Scientist: The target is dihydrofolate reductase, the enzyme that reduces dihydrofolate to tetrahydrofolate. The site is a pocket with strands at its floor and helices and loops around it, and the design is a 68-residue minibinder.

Target sequence: MTEPNVTLVVAVSSNGIIGRDGGLPWHLPSDLKRFKALTLGKPVIMGRKTWASIGRPLPGRPNIVISRDANFTAEGAVVVASLEAALAEGRRLAVELGTGEVCVIGGGEIYRQAIGLADILHVTTVAAEVDGDTRFPTIDPAIFEKTVDEPLPRGEKDSHAMHFSTWRRKS

Starting binder: GRVSMEFLWGLYEEVLRTGTRRARKAFFHEYMRFVRQNEFAELPEKDQERLSEMLDFVARYMPGWANQ

Computed backbone of the complex, before any changes:
């Protein structure tokens, strides 16, 4: 029995941007369906800023929020002070649920901390260059092997072309 | 007043149609009012499905928007 995987799930511009003032310039229903399929039933870990924007727990997924503010509360979520604590709680819940992984869903600071501990990266790369302030960390091919790299079929209502990749930490 | 699902969904569809910053701002303002006014589990199933999609949209494409 191996402990649950740490999986990052992210949508990123072709030039590496995952956030900017004013929001990202795309809407991708096909990517949202994949996001839900990848995370539903599994613990999800997020930073305080992402939680604040959602405003309530993502349904069907135990929510874990990282905040170092001892006065911070998040109704319907577990609040922890660090990524290490979030992973410990997420892995404990994943074992109880029988899901095999815990998913990190952002934001940028959380991804930056988590990538060194990640077993799997699920990356949607959007065919757009964005001038933004938050980047996804460089994926080092000496550490991660790309196991899936396929164009996503552009759905009727997707705003941009994209491709989906899965990276697995090398043994 | 209370925000209706049909009004909010219309704003969401405008975001999907145009992608503009103006549309996103209008959507997010009413989205936050709606989520504060309503309990997810008490919504009709159709409204739960719509809200679930919008929650995923905000989590994935509008992180940090509340701190703008």
């Amino acid at each position: 029995m191996t402990e649950p995987n740490v999986t990052l799930v992210v949508a990123v511009s072709s030039n590496g941007i995952i956030g900017r003032d004013g929001g990202l310039p795309w809407h991708l229903p096909s990517d949202l369906k994949r996001f839900k399929a990848l995370t539903l039933g599994k613990p999800v870990i997020m930073g305080r800023k992402t939680w604040a924007s959602i405003g309530r727990p993502l349904p069907g997924r135990p929510n874990i929020v990282i905040s170092r503010d001892a006065n911070f509360t998040a109704e319907g979520a577990v609040v922890v002070a660090s990524l290490e604590a979030a992973l410990a709680e997420g892995r404990r819940l994943a074992v109880e649920l029988g899901t095999g992984e815990v998913c990190v869903i952002g934001g940028g600071e959380i991804y930056r901390q988590a990538i060194g501990l990640a077993d799997i990266l699920h990356v949607t790369t959007v065919a757009a260059e964005v001038d933004g302030d938050t980047r996804f960390p460089t994926i080092d091919p000496a550490i991660f092997e790309k196991t899936v790299d396929e164009p996503l079929p552009r759905g009727e209502k997707d705003s941009h072309a994209m491709h989906f990749s899965t990276w697995r930490r090398k043994s | 007043g209370r925000v209706s699902m049909e009004f909010l969904w219309g704003l969401y569809e405008e975001v999907l149609r145009t992608g503009t910053r103006r549309a996103r701002k209008a959507f997010f303002h009413e989205y936050m009012r709606f989520v504060r006014q309503n309990e997810f589990a008490e919504l009709p199933e159709k409204d739960q499905e719509r809200l679930s999609e919008m929650l995923d949209f905000v989590a994935r494409y509008m992180p940090g928007w509340a701190n703008q």

Colleague: Every structure and binding outcome here is computed, and none is measured. Each mutant is compared with the incumbent, the best design so far.

Scientist: Does F28L/L55W lose or gain affinity against the starting design?

Colleague: It is predicted to lose a great deal. Binder Phe28 rests on target Ser53, and Leu55, in the third helix, nestles against target Ile54, Arg56 and Pro59. The mutant has no reliable pose. Tryptophan may be too bulky there, but either change could be responsible.

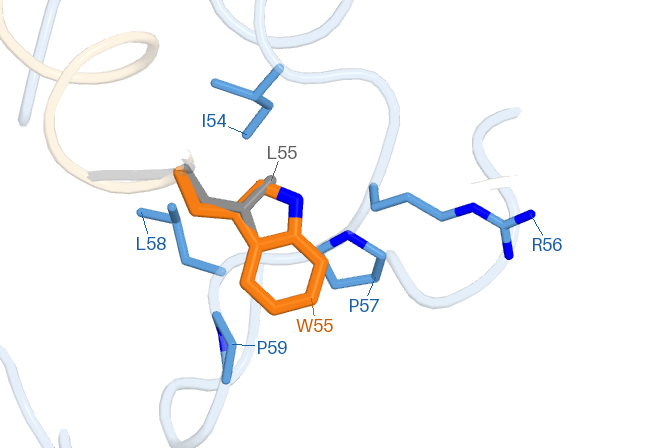
L55W beside target Ile54, Arg56 and Pro59, with the old side chain gray, the new one orange and target residues blue. Only one of the repeated predictions is pictured each time, with dashes for its possible hydrogen bonds; a bond that most other predictions lack is treated as absent in the text.

Scientist: With A26R/F27W, does the binder become less sticky?

Colleague: No, it is predicted to become stickier, and this mutant is now the incumbent. Neither position, both in the second helix, touches the target consistently before or after, so contacts don't explain the gain.

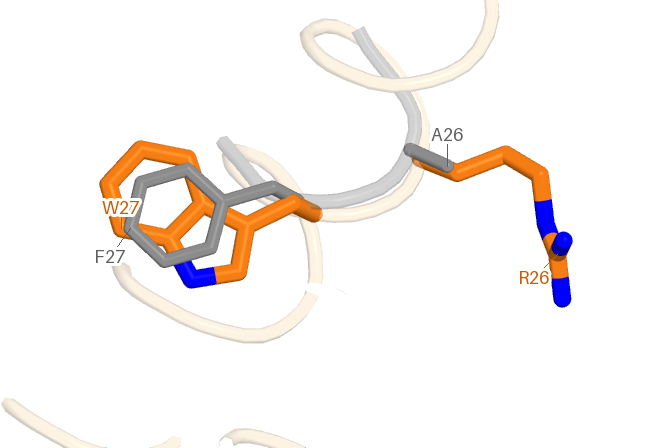
A26R/F27W, with no target residue close enough to be drawn.

Scientist: Would Y61F/W65S bind less well than the incumbent?

Colleague: Yes, far less well in the prediction, with no dependable pose. Binder Tyr61 lies against target Trp26 and Leu32 and hydrogen-bonds to Asp31 and the Leu28 backbone, while binder Trp65 covers target Gly22 and Gly23. Phenylalanine lacks the hydroxyl and serine lacks the rings, so either loss could matter.

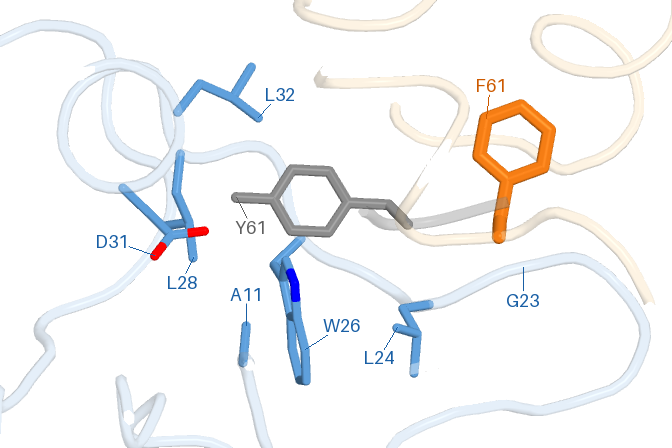
Y61F laid onto the incumbent's pose, near target Trp26, Leu28, Asp31 and Leu32.

Scientist: How does A59T alter the interaction?

Colleague: The predicted interaction is greatly diminished, and no convincing pose emerges. Binder Ala59, in the third helix, fits against target Ile54 and Leu58. That greasy spot probably has little room for a branched, partly polar side chain.

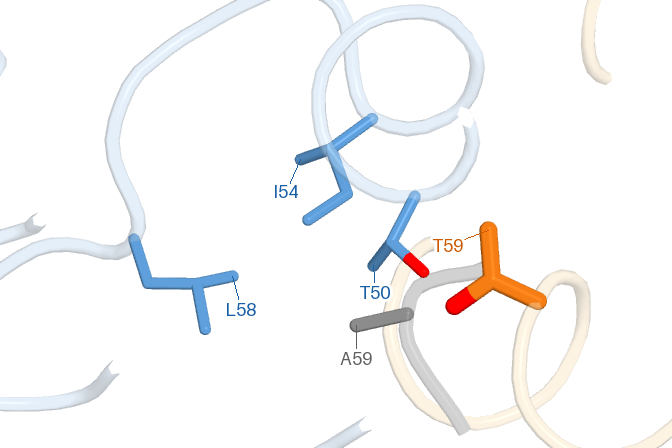
A59T laid onto the incumbent's pose, near target Thr50, Ile54 and Leu58.

Scientist: Characterise the effect of L55D on binding.

Colleague: Very unfavourable, as modelled. Aspartate forms a salt bridge with target Arg56 but gives up leucine's packing on Ile54, Arg56 and Pro59. Binder Tyr31 also loses its hold on target Ile54. The charge pair apparently cannot replace that hydrophobic cover.

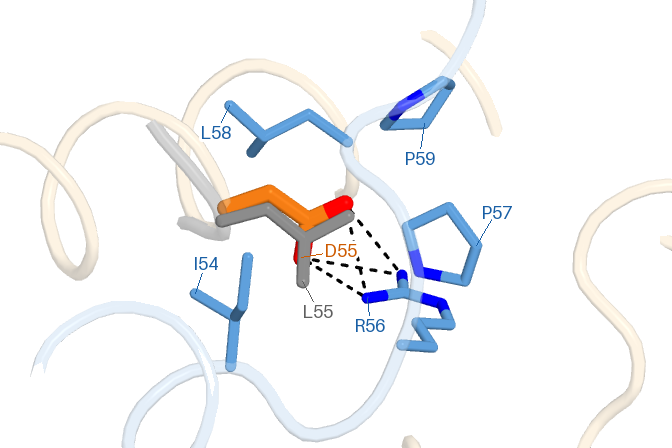
L55D among target Ile54, Arg56, Pro57, Leu58 and Pro59.

Scientist: Is E53R/D56E a gain-of-affinity mutant?

Colleague: No, predicted affinity falls steeply, and the pose becomes uncertain. Binder Glu53 only grazes target Leu32, whereas binder Asp56 leans on target Phe35 and forms salt bridges with Lys36 and Arg61. Glutamate may be too long for that arrangement, or the new arginine may repel those positive charges.

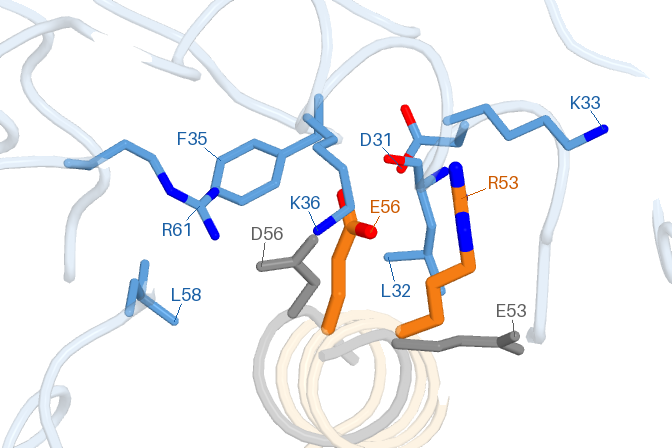
E53R/D56E laid onto the incumbent's pose, near target Leu32, Phe35, Lys36 and Arg61.

Scientist: Does F28H lose or gain affinity?

Colleague: It gains predicted affinity and becomes the incumbent, retaining A26R/F27W. Like phenylalanine, histidine sets a flat ring against target Ser53, but it also hydrogen-bonds to that residue's backbone, which plausibly explains the gain. Nearby, binder Met32 replaces Val35 against target Gly55.

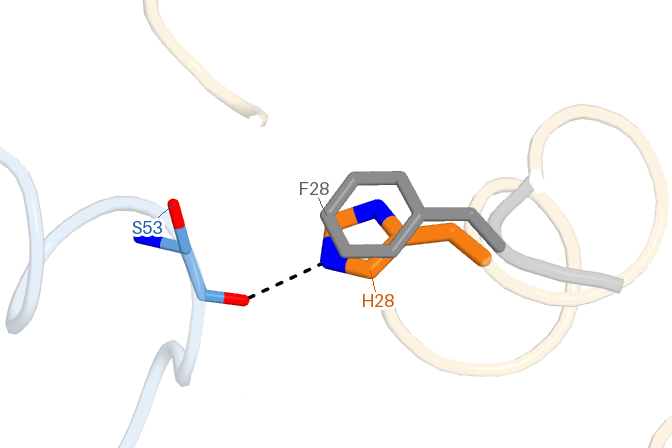
F28H beside target Ser53.

Scientist: Does L16N make the binder less sticky?

Colleague: No, it is predicted to be about equally sticky, so the incumbent stays. Binder Leu16, in the first helix, touches target His27 and hydrogen-bonds to it through its own backbone. Asparagine also touches and bonds to His27, suggesting that a hydrophobic side chain is optional here.

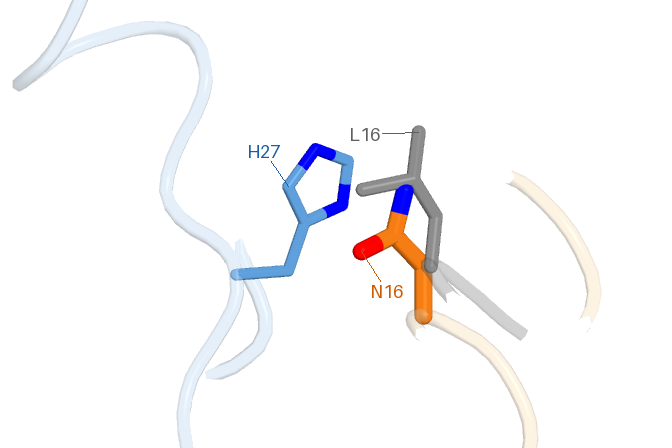
L16N beside target His27.

Scientist: Would F40L/V58N bind less well?

Colleague: Yes, it is expected to bind much less well. At binder loop position 40, leucine keeps target Pro59 but loses phenylalanine's contact with Arg56. Binder Asn58 still meets target Ser53 and Ile54, though with a polar amide replacing valine, and binder Leu55 and Ala59 both lose Ile54. Poorer hydrophobic packing is a likely cause, but I can't assign it to one change.

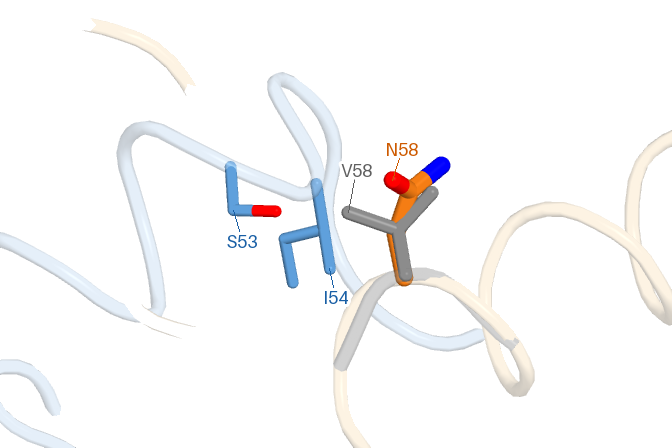
V58N beside target Ser53 and Ile54.

Scientist: How does H28L/G64A alter the interaction?

Colleague: It is sharply diminished in the prediction. Leucine loses binder His28's packing and hydrogen bond at target Ser53. Binder Gly64, in the closing loop, only brushes that serine, while alanine presses on target Gly19 and Arg20. Binder Met62 also loses its backbone bond to target Ser53. Both mutants with leucine at 28 fare badly, though each carries a second change.

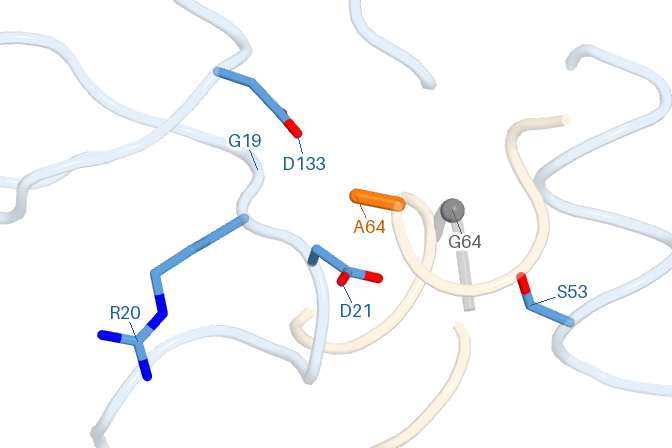
G64A near target Gly19, Arg20, Asp21 and Ser53.

Scientist: What is the effect of V58I on binding?

Colleague: Neutral: predicted binding is essentially unaltered, and the change isn't kept. Isoleucine meets target Ser53 and Ile54 just as valine does. Binder Leu55 gains target Leu58 while binder Ala59 loses target Ile54, so the extra carbon seems merely to redistribute packing.

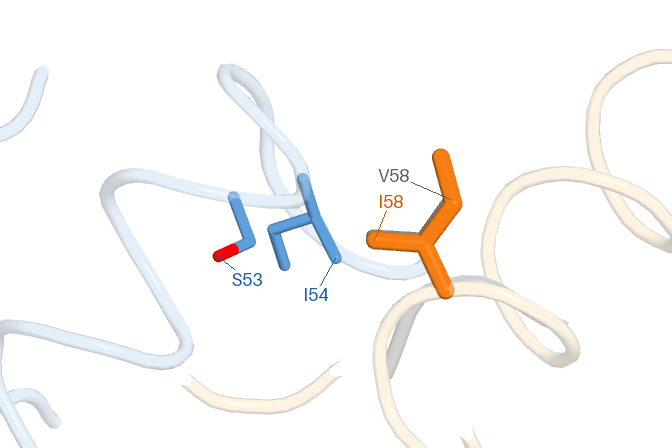
V58I beside target Ser53 and Ile54.

Scientist: Is F57A/W65F a gain-of-affinity mutant?

Colleague: No, computed affinity is about unchanged, and the incumbent holds. At binder position 57, alanine keeps target Leu32 but loses His27. Binder Phe65 preserves tryptophan's contact with target Gly22 and its backbone bond to Ser53, and also touches Gly23. Those two large side chains appear replaceable, although a new salt bridge from binder Glu13 to target Lys157 may mask a cost.

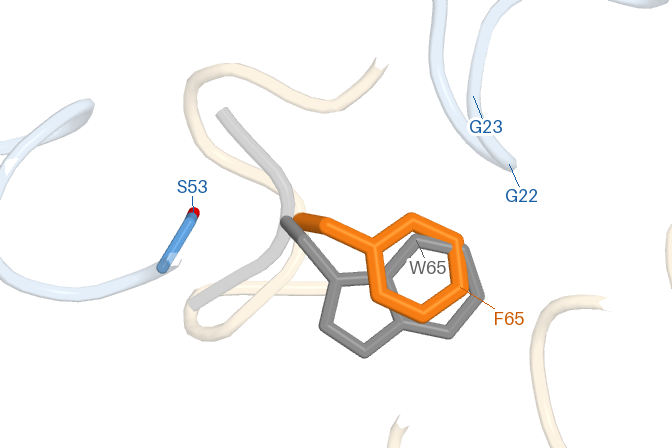
W65F near target Gly22, Gly23 and Ser53.

Scientist: Does L16Y lose or gain affinity?

Colleague: Neither, by the prediction, so leucine stays. Tyrosine keeps the contacts with target His27 and reaches Pro29 and Lys157, while binder Arg24 trades a bond to the target's Trp26 backbone for one to Gly22. With three quite different side chains doing equally well, position 16 looks permissive.

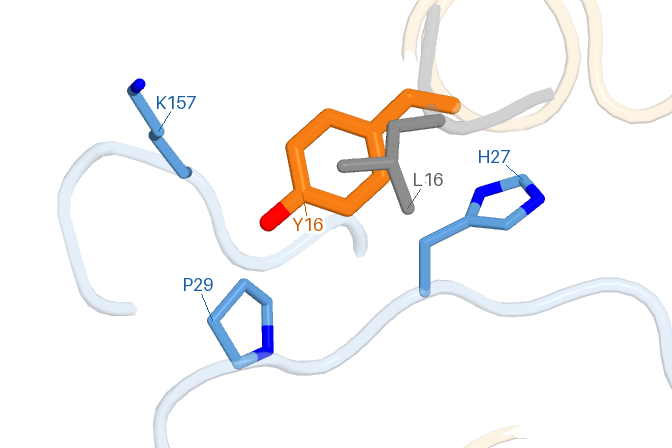
L16Y near target His27, Pro29 and Lys157.

Scientist: With D56R, does the binder become less sticky?

Colleague: Yes, far less sticky as modelled, with no trustworthy pose. A long positive side chain replaces the aspartate that pairs with target Lys36 and Arg61, probably turning attraction into repulsion. Together with the glutamate mutant, this suggests that charge matters and length may too.

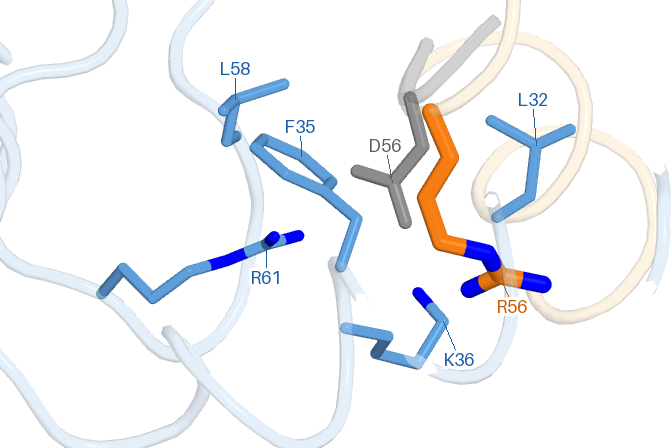
D56R laid onto the incumbent's pose, near target Phe35, Lys36 and Arg61.

Scientist: Would S52P bind less well?

Colleague: Yes, predicted binding is far weaker. Binder Ser52 hydrogen-bonds to target Lys36, whereas proline touches target Pro59 instead. Binder Asp56 also loses its salt bridge to that lysine. Proline has no hydroxyl and no backbone amide hydrogen, so it may both remove a bond and distort the third helix.

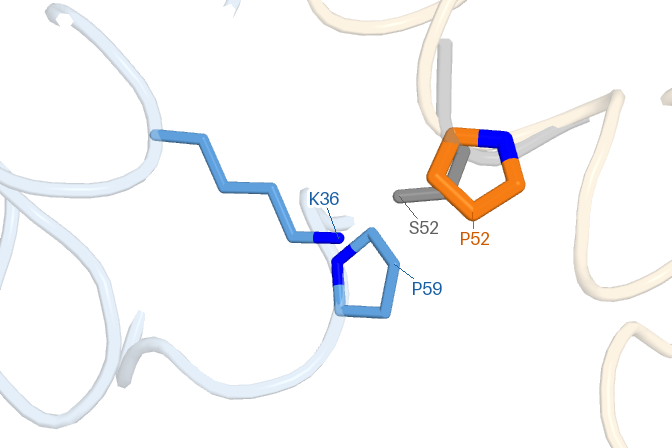
S52P near target Lys36 and Pro59.

Scientist: How does R60E/Y61L alter the interaction?

Colleague: The modelled interaction is heavily diminished. Binder Arg60 reaches target Val10 and Ala11 on the pocket floor, forms a salt bridge with Asp31 and hydrogen-bonds to Thr124. Glutamate loses both bonds and puts a negative charge beside that aspartate. Binder Leu61 keeps only target Trp26, shedding all of tyrosine's hydrogen bonds. Both changes plausibly hurt, but neither is tested alone.

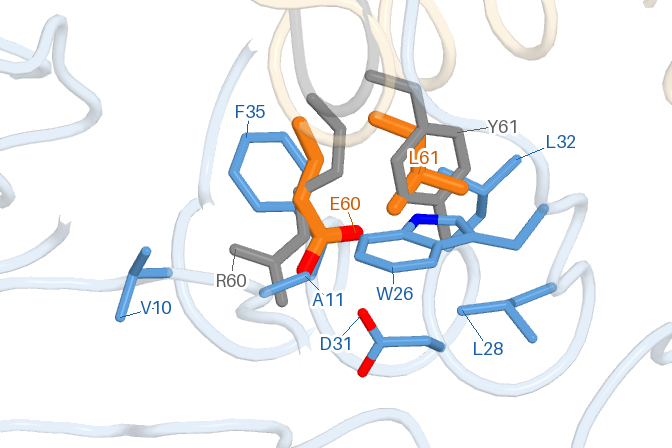
R60E/Y61L among target Val10, Ala11, Trp26, Leu28, Asp31, Leu32 and Phe35.

Scientist: Which design is best overall?

Colleague: A26R/F27W/F28H, which has a confidently modelled interface and is predicted to bind far better than the starting design.

Final binder: GRVSMEFLWGLYEEVLRTGTRRARKRWHHEYMRFVRQNEFAELPEKDQERLSEMLDFVARYMPGWANQ

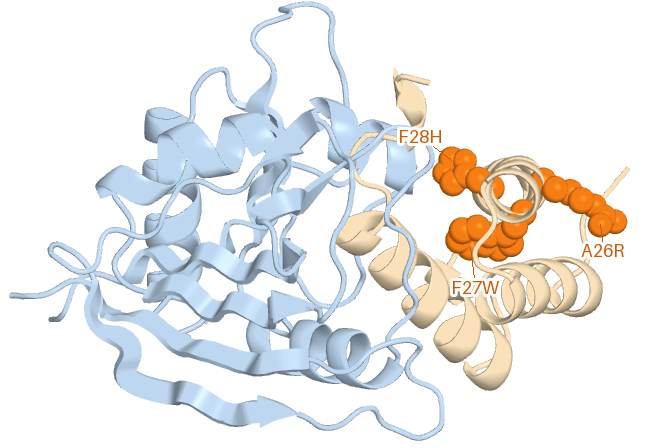
The final complex, with the target pale blue, the binder pale orange and side chains that differ from the start as orange spheres.

Scientist: What does this target want from a binder?

Colleague: The predictions favour an interface carried by the third helix. Single changes point to a hydrophobic leucine at binder position 55 and a small alanine at 59, both against target Ile54. They also favour aspartate at 56 for target Lys36 and Arg61, and serine at 52 for that same lysine. Paired changes suggest, less firmly, keeping binder Arg60 and Tyr61 around target Asp31.

In the second helix, they favour histidine at 28, whose ring can both pack and hydrogen-bond at target Ser53. Binder Arg26 and Trp27 help as a pair, for reasons the contacts don't reveal. There is latitude at binder position 16, for valine or isoleucine at 58, and for alanine at 57 together with phenylalanine at 65.

The predictions argue against a negative charge at binder position 55, a positive one at 56, threonine at 59 and proline at 52, and more tentatively against leucine at 28 or an acid at 60.